Engineer: The target is polyubiquitin from Dendrobium catenatum, possibly just part of it: MMNPLAELLIYVHMACDNTFSLEVKAGYTISDVKVIVESLRGIPASQIKFFHDKVELQDCFTLSFYKIKHQSVLHLQAPIQIFVKIVTGKTITITTEASDTIAIIMTKIACKTGFICKNLKLMYAGKVLQDQNTLSFYGIKRESTMYLC

The starting design is an 88-residue minibinder: SLSLEEAIRRLERRMRRLFRRMRENPNEREDYREFRRITRDFIEGLPRLAEEGRVSEAEADYAMEVFMALAERFQRIIERRRRRRRRQ

A model of the two together, with the target as the first chain:
């Protein structure tokens, strides 16, 4: 049984964000780790889901319960925000999932703006984003700005 | 061999011509059609330059900001004309 005071360096991977490290203790609960991530990254703890070995980690259990070891990778899933500049000069904020396709993102833009987006394209970093692909496919980070044109 | 600077200058020239024609012979349907053609040509050209490594992400963003400013001006002209028609 791992010592609950044992110091661990773990990695947190989030699609559409950089992987980062945390210094934690084996006795920390998943809830404790979510609060730490909120303080460091600004993601509300209530919106965070953690996964290890494809199993969702429950708030009330400890890292040692899940047998999370030094240098383990936790996968973080949470809603992300992107910014979309439109031809009126406005920048709108879209809340989305990293797994959402560009088609879904275009639907969210239409809902928020009332625009018909049928013949419009979403551009990022000189690339035309294809409807069938996801933000994570393009490696687009949260809080990135893209252009509807 | 078209550089980013040349792509931006071409975009600006074509938009200036469009703005002139909009003042001289307004036709909203044809104005939008030409604007969409200018847009398509610019948007399709920019990814090619980026793939060739000739344009950084920051340079592509700059080019997009230039385009968006011209697009905003186009939209303002259209909206101003729509307001005049509604008052008549």
């Amino acid at each position: 049984m791992m010592n609950p005071l044992a110091e661990l360096l773990i990695y947190v991977h989030m699609a559409c964000d950089n992987t980062f490290s945390l210094e934690v203790k084996a006795g920390y609960t998943i809830s404790d780790v979510k609060v730490i991530v909120e303080s460091l990254r600004g993601i509300p703890a209530s919106q965070i889901k953690f996964f290890h070995d494809k199993v969702e980690l429950q708030d009330c259990f400890t890292l040692s319960f899940y047998k999370i070891k030094h240098q383990s990778v936790l996968h973080l899933q949470a809603p992300i925000q992107i910014f979309v500049k439109i031809v009126t000069g406005k920048t709108i904020t879209i809340t989305t999932e990293a797994s959402d396709t560009i088609a879904i993102i275009m639907t969210k833009i239409a809902c928020k703006t009332g625009f018909i987006c049928k013949n419009l394209k979403l551009m990022y970093a000189g690339k035309v984003l294809q409807d069938q692909n996801t933000l994570s496919f393009y490696g687009i980070k949260r809080e990135s700005t893209m252009y509807l044109c | 061999s078209l550089s980013l600077e040349e792509a931006i200058r071409r975009l600006e020239r074509r938009m200036r011509r469009l703005f002139r024609r909009m003042r001289e012979n307004p036709n909203e349907r044809e104005d939008y059609r030409e604007f969409r053609r200018i847009t398509r040509d610019f948007i399709e050209g920019l990814p090619r330059l980026a793939e060739e490594g000739r344009v950084s992400e920051a340079e592509a963003d700059y080019a997009m900001e230039v385009f968006m400013a011209l697009a905003e001006r186009f939209q303002r002209i259209i909206e101003r004309r729509r307001r005049r028609r509604r008052r008549q």

How does it sit?

Analyst: Its second and third helices lie against the target's strands and adjoining loops. From helix 2, Ile43 rests on the target's Met123 and Cys149. From helix 3, Met64 covers Met123 and Tyr147, Met68 lies across Lys85, Ile86, Val87 and Tyr147, and Glu65 forms a salt bridge with Lys85 and a hydrogen bond to Tyr147. All structures and binding outcomes here are computed, not measured.

Engineer: The first round is A60V/D61P. The binder's Ala60 sits against the target's Ala125, and Asp61 grazes Ala125 and Tyr147. Is binding preserved, improved or reduced?

Analyst: Greatly reduced in the prediction, with no reliable docked arrangement. Proline may disrupt helix 3, or valine may crowd Ala125. The starting design remains the incumbent, the best so far.

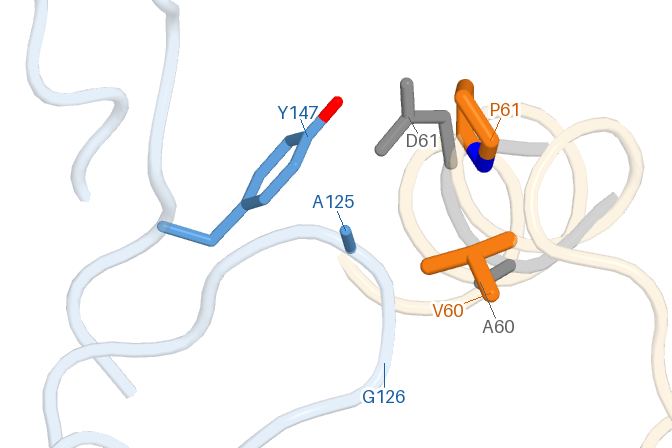
A60V/D61P laid onto the starting pose near Ala125, Gly126 and Tyr147, with old side chains gray, new ones orange and target residues blue. In every panel, a dashed line is a polar contact in that particular model; the text counts only contacts that most of the models share.

Engineer: Next is I43V/P47V. Ile43 touches the target's Met123 and Cys149, while Pro47 brushes Gly126, Lys127 and Val128. Would this compromise the hold?

Analyst: Unlikely; the modelled hold tightens, and both mutations carry forward. Val43 keeps Met123 but gives up Cys149, and Val47 skims Met123, Gly126 and Val128. The binder's Ala50 now meets Gly126, and Glu72 reaches Gly89. Removing a proline may let helix 2 settle better, though neither mutation is tested alone.

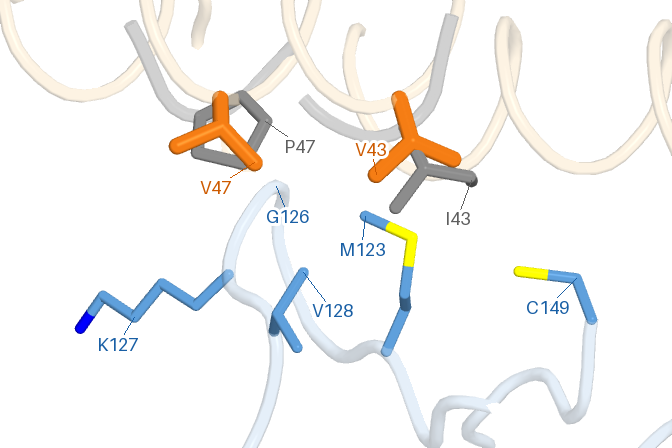
I43V/P47V beside the target's Met123, Gly126, Val128 and Cys149.

Engineer: Which way does affinity move with V47K/E65R/M68F/E72R? Val47 is peripheral, Glu65 and Met68 contact the target's Lys85 and Tyr147, and Glu72 lies on Thr88 and Gly89.

Analyst: Sharply downward, by prediction, and no dependable complex emerges. Arg65 would put a positive charge beside Lys85, and a rigid phenylalanine may fit poorly where methionine can flex.

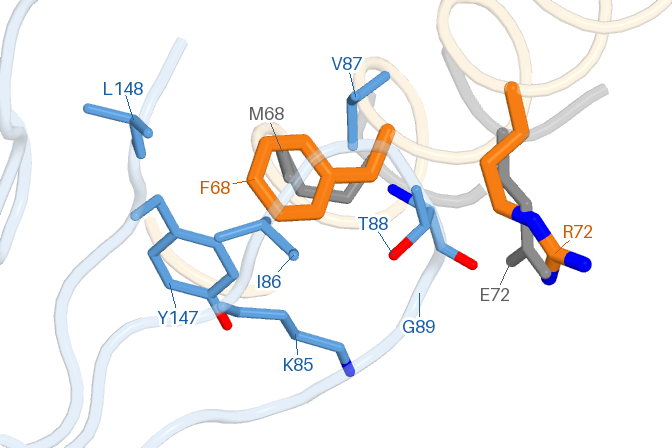
M68F and E72R near the target's Lys85, Val87, Thr88 and Tyr147.

Engineer: Take just E65F/E72R, replacing the glutamates that meet the target's Lys85 and Tyr147, and Thr88 and Gly89. Is that a gain-of-binding variant?

Analyst: No, it is predicted to lose heavily. Arg72 keeps both neighbors, but Phe65 finds no lasting contact, and the binder's Gln75 comes off Val87. Losing Glu65's salt bridge and hydrogen bond is a plausible cause, although Arg72 may contribute.

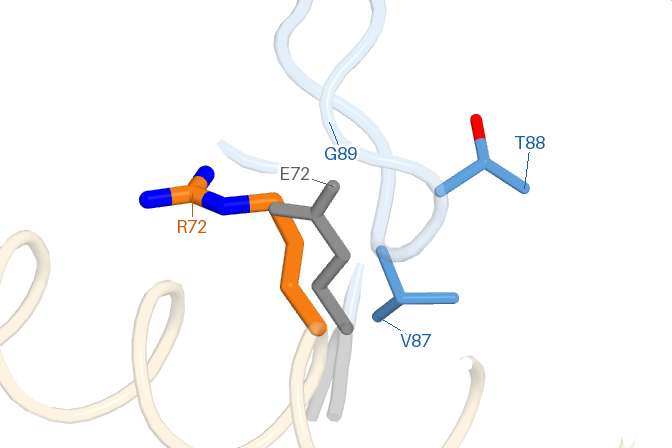
E72R beside the target's Val87, Thr88 and Gly89.

Engineer: In S3T/E79A, neither original residue has a consistent contact with the target. Is the change neutral?

Analyst: Yes, about neutral in the model. Thr3 and Ala79 also stay clear of the target, which probably explains it. The incumbent stands.

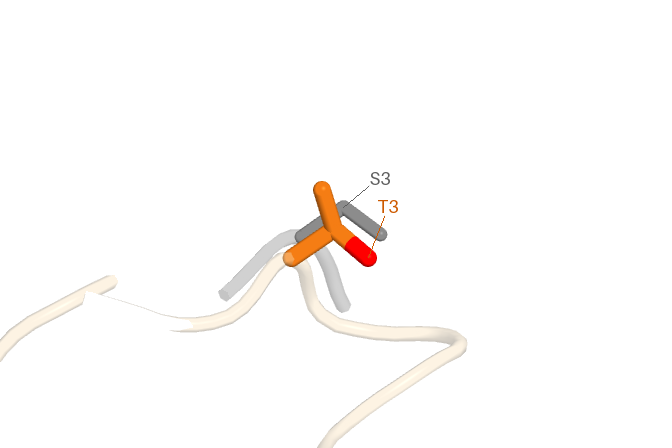
S3T, with no target residue close enough to draw.

Engineer: With A50S/Q75V, Ala50 starts against the target's Gly126 and Gln75 against Val87. Would the variant bind more weakly or more strongly?

Analyst: More strongly, the prediction says, so it becomes the incumbent. Ser50 stays on Gly126 and adds a hydrogen bond to its backbone, which a small hydroxyl can reach on an exposed glycine. Val75 gives Val87 a nonpolar partner. Either or both could account for the gain.

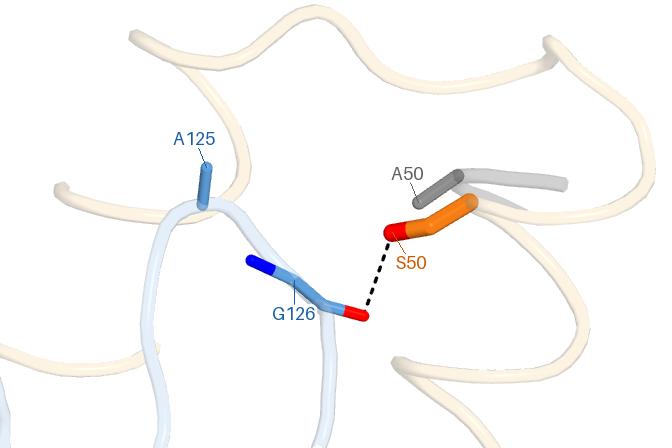
A50S beside the target's Ala125 and Gly126.

Engineer: Now E57D/E72R. Glu57 touches the target's Ala125. Glu72 lies along Thr88 and Gly89, with a backbone-to-backbone hydrogen bond to Val87. What happens to binding?

Analyst: Predicted binding is reduced. Asp57 still meets Ala125, while Arg72 keeps Thr88 but loses Gly89 and the hydrogen bond. Arginine may sit less well on that loop, though the shorter Asp57 could matter too.

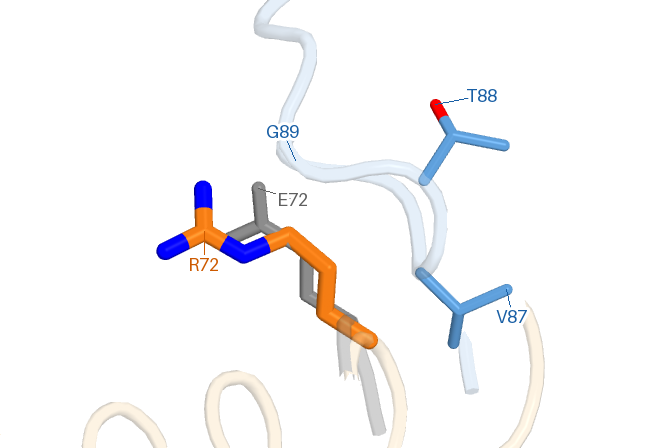
E72R against the target's Val87, Thr88 and Gly89.

Engineer: Would A60I/M64L/E65A/A71G compromise the hold? Ala60 meets the target's Ala125, Met64 covers Met123 and Tyr147, Glu65 binds Lys85 and Tyr147, and Ala71 touches Val87.

Analyst: Yes, severely in the model, which cannot place the binder with confidence. Alanine removes Glu65's polar interactions, branched side chains may fit badly at 60 and 64, and glycine tends to loosen helices. Their effects can't be separated.

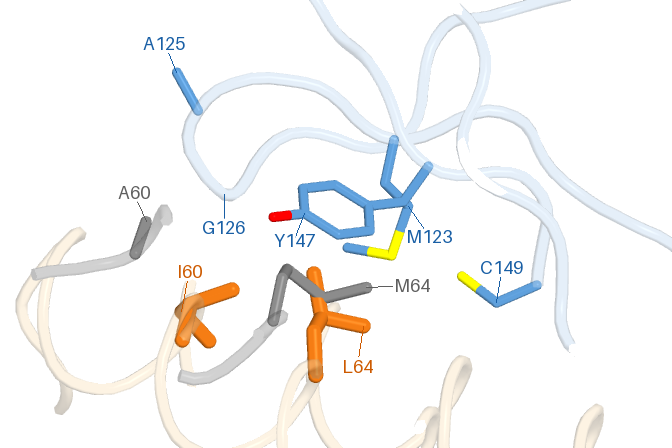
M64L and A60I near the target's Met123, Ala125, Tyr147 and Cys149.

Engineer: A60K/M68K replaces the alanine on the target's Ala125 and the methionine spanning Lys85, Ile86, Val87 and Tyr147. Where does affinity go?

Analyst: Computed affinity falls steeply, and the docking becomes uncertain. Lys68 would bring charge onto a largely nonpolar patch beside Lys85, while Lys60 may be too long for its space.

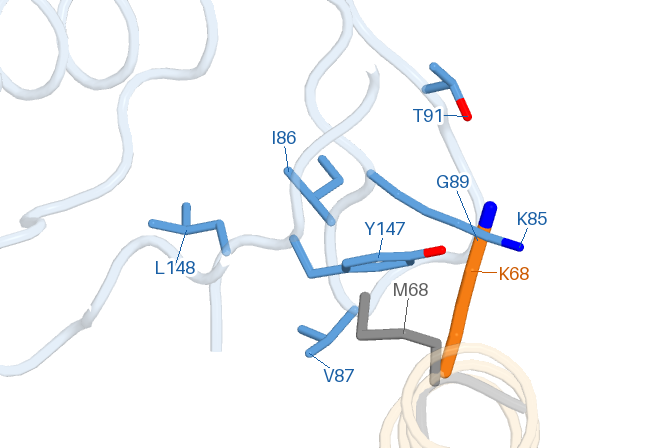
M68K laid onto the incumbent's pose, near the target's Lys85, Ile86, Val87 and Tyr147.

Engineer: Does V43A/D61E gain binding? Val43 rests on the target's Met123, and Asp61 is just within reach of Ala125 and Tyr147.

Analyst: No, a large loss is predicted. Ala43 still touches Met123, and Glu61 grazes only Tyr147. Alanine presumably covers less of the methionine, but such modest contact changes don't fully explain the drop.

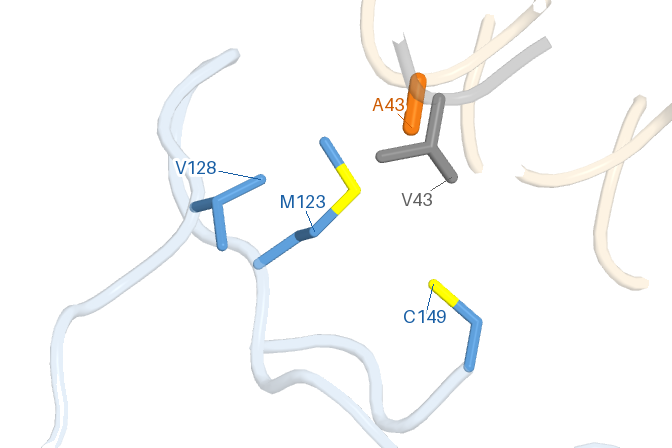
V43A near the target's Met123, Val128 and Cys149.

Engineer: Is R36E/A71L neutral? Arg36 brushes the target's Asn119, and Ala71 sits against Val87.

Analyst: No, it's strongly detrimental in the prediction. Glu36 has no stable contact, and Leu71 only skims Val87 and Cys149. Glu65 gains packing on Lys85, but Met68 loses Lys85, Glu72 loses Gly89 and Val75 loses Val87. That suggests leucine props helix 3 away from the target, though Glu36 may share the blame.

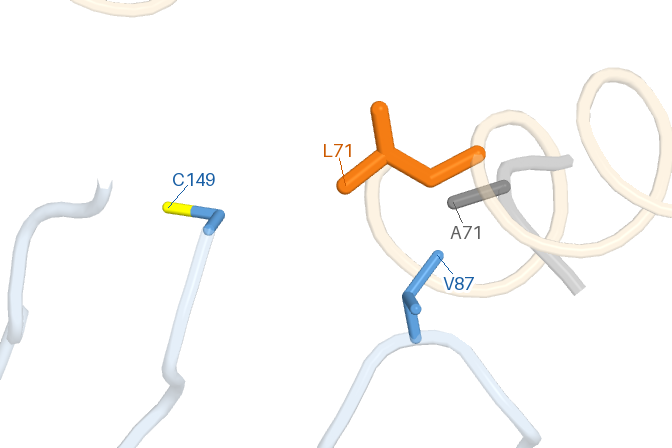
A71L beside the target's Val87 and Cys149.

Engineer: Weaker or stronger with R36Q/E65A/M68F/E72D? Arg36 is near the target's Asn119, Glu65 and Met68 share Lys85 and Tyr147, and Glu72 follows the loop from Val87 to Gly89.

Analyst: Much weaker is the expectation, with no trustworthy binding geometry. Losing Glu65's carboxylate and Met68's flexibility recurs from earlier rounds as a likely problem, but again nothing is isolated.

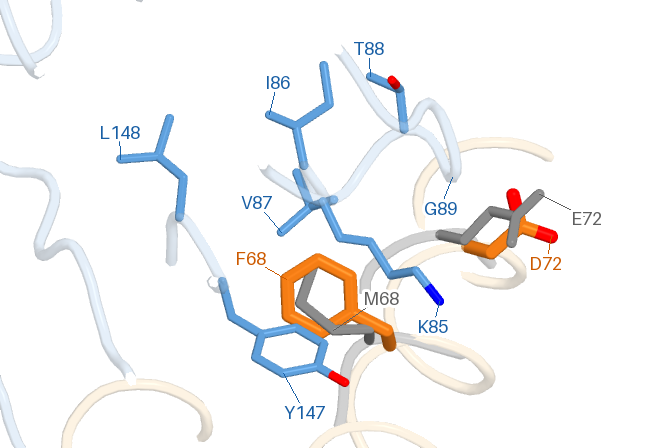
M68F and E72D near the target's Lys85, Val87, Thr88 and Tyr147.

Engineer: How does binding fare with R36K/L46K/F67Y/V75F? The original residues touch the target's Asn119 lightly, then Gly126, Cys149 and Val87, respectively.

Analyst: It is predicted to be greatly reduced, and no convincing complex forms. Lys46 and Tyr67 add polarity at nonpolar contacts, and Phe75 adds bulk beside Val87. Any of these could upset the fit.

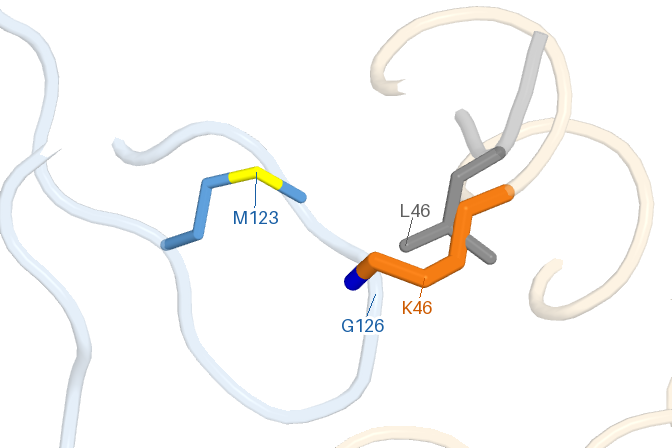
L46K near the target's Met123 and Gly126.

Engineer: Would F19M/R40D/R48Q/E57P compromise the hold? Glu57 rests on the target's Ala125, and the others make no regular contact.

Analyst: Unlikely; the computed hold tightens, and all four mutations enter the incumbent. Asp40 forms a salt bridge with the target's Lys121. Met19 and Gln48 stay off the target, and Pro57 just grazes Ala125. Met64 gains Cys149, and Arg36 hydrogen-bonds to that residue's backbone, although it also approaches the like-charged Lys121. The new salt bridge is an appealing explanation, but it isn't tested alone.

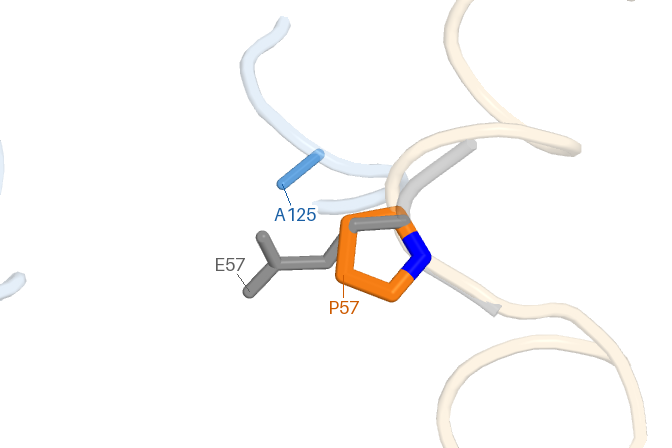
E57P beside the target's Ala125.

Engineer: Which direction does affinity take with V43A/E65P? Val43 covers the target's Met123, and Glu65 engages Lys85 and Tyr147.

Analyst: Far downward in the model, which finds no secure placement. Proline removes the carboxylate and probably distorts helix 3, while alanine offers Met123 less surface.

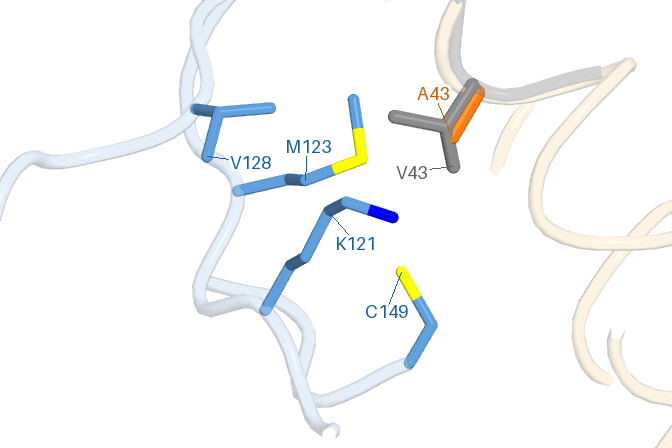
V43A near the target's Lys121, Met123, Val128 and Cys149.

Engineer: Is V43L/E72L a gain? Val43 is on the target's Met123, and Glu72 on Thr88 and Gly89.

Analyst: No, it loses predicted binding. Leu72 keeps the same neighbors. Leu43 touches Met123 and Cys149, but the binder's Thr39 and Met64 both lose Cys149. The larger residue may displace other contacts, although removing Glu72's charge could also cost something.

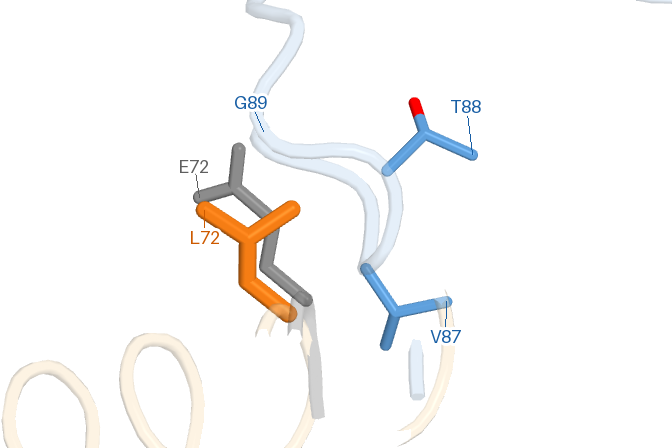
E72L beside the target's Val87, Thr88 and Gly89.

Engineer: M64E/E65K changes the methionine over the target's Met123, Tyr147 and Cys149, and the glutamate paired with Lys85. Is it neutral?

Analyst: No, the computed effect is highly detrimental, with no credible bound arrangement. Glu64 would bury a charge against nonpolar side chains, and Lys65 would probably repel Lys85.

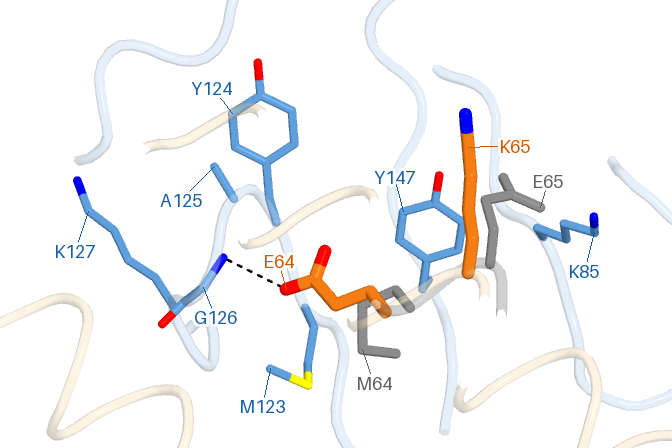
M64E/E65K near the target's Lys85, Met123 and Tyr147.

Engineer: Would D61V/M68E bind more weakly or more strongly? Asp61 skims the target's Ala125 and Tyr147, and Met68 covers Lys85, Ile86, Val87 and Tyr147.

Analyst: Far more weakly, by prediction, and the binder's position is unresolved. Despite the nearby Lys85, this patch seems to prefer a nonpolar residue at 68, since variants with either charge fare poorly. Val61 may contribute as well.

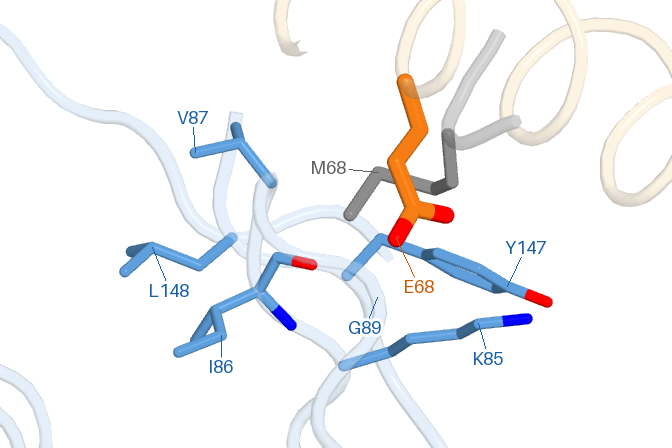
M68E among the target's Lys85, Ile86, Val87 and Tyr147.

Engineer: In S50L/A60L, Ser50 starts hydrogen-bonded to the target's Gly126 backbone, and Ala60 against Ala125. Is binding preserved, improved or reduced?

Analyst: Greatly reduced in the model, without a well-defined complex. Leu50 cannot make that side-chain hydrogen bond, and both leucines probably crowd a loop that small residues approach closely.

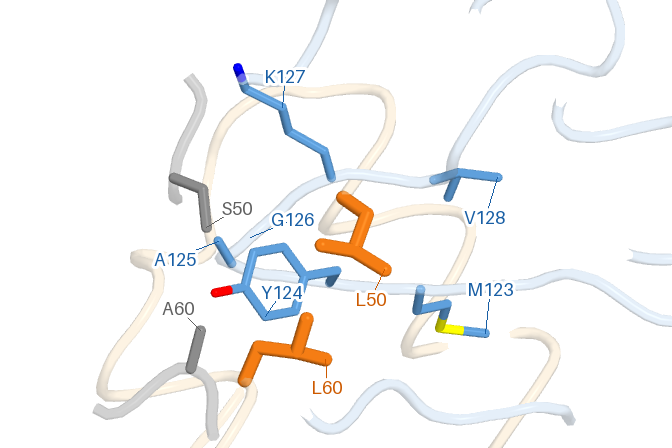
A60L and S50L around the target's Ala125 and Gly126.

Engineer: Which design comes out best overall?

Analyst: The one combining I43V/P47V, A50S/Q75V and F19M/R40D/R48Q/E57P. Its interface is confidently modelled, and its predicted binding is far better than the starting design's: SLSLEEAIRRLERRMRRLMRRMRENPNEREDYREFRRITDDFVEGLVQLSEEGRVSPAEADYAMEVFMALAERFVRIIERRRRRRRRQ

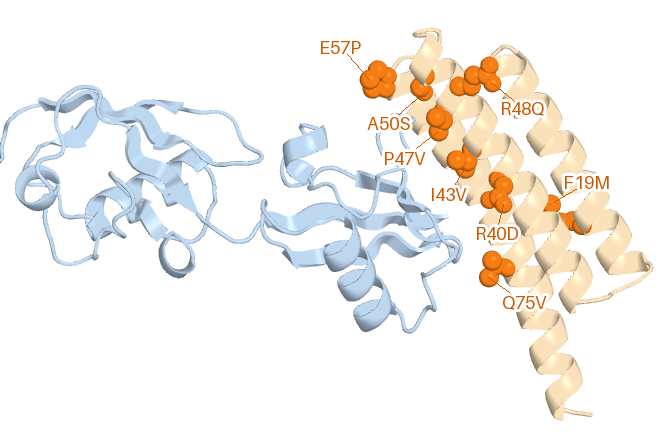
The whole final complex, with the target pale blue, the binder pale orange and side chains that differ from the start as orange spheres.

Engineer: So what does this target want from a binder?

Analyst: The predictions favor a nonpolar center with well-placed polar partners around it. On the binder, that means flexible Met64 and Met68 across the target's Met123, Tyr147 and Val87, with Phe67 on Cys149. Valine suits position 43 against Met123 and position 75 against Val87. Glu65 pairs with Lys85 and Tyr147, Asp40 pairs with Lys121, and Glu72 lies along Thr88 and Gly89.

Close approaches favor small residues: Ser50 at the Gly126 backbone, Ala60 at Ala125 and Ala71 at Val87. The predictions argue against bulk at those positions, charge at 64 or 68, alanine at 43, replacing Glu65 or Glu72, and proline at 61 or 65, although it is tolerated at 57. Every round changes several residues together, so these preferences are inferences, best supported where a pattern recurs, as at 60, 65 and 68.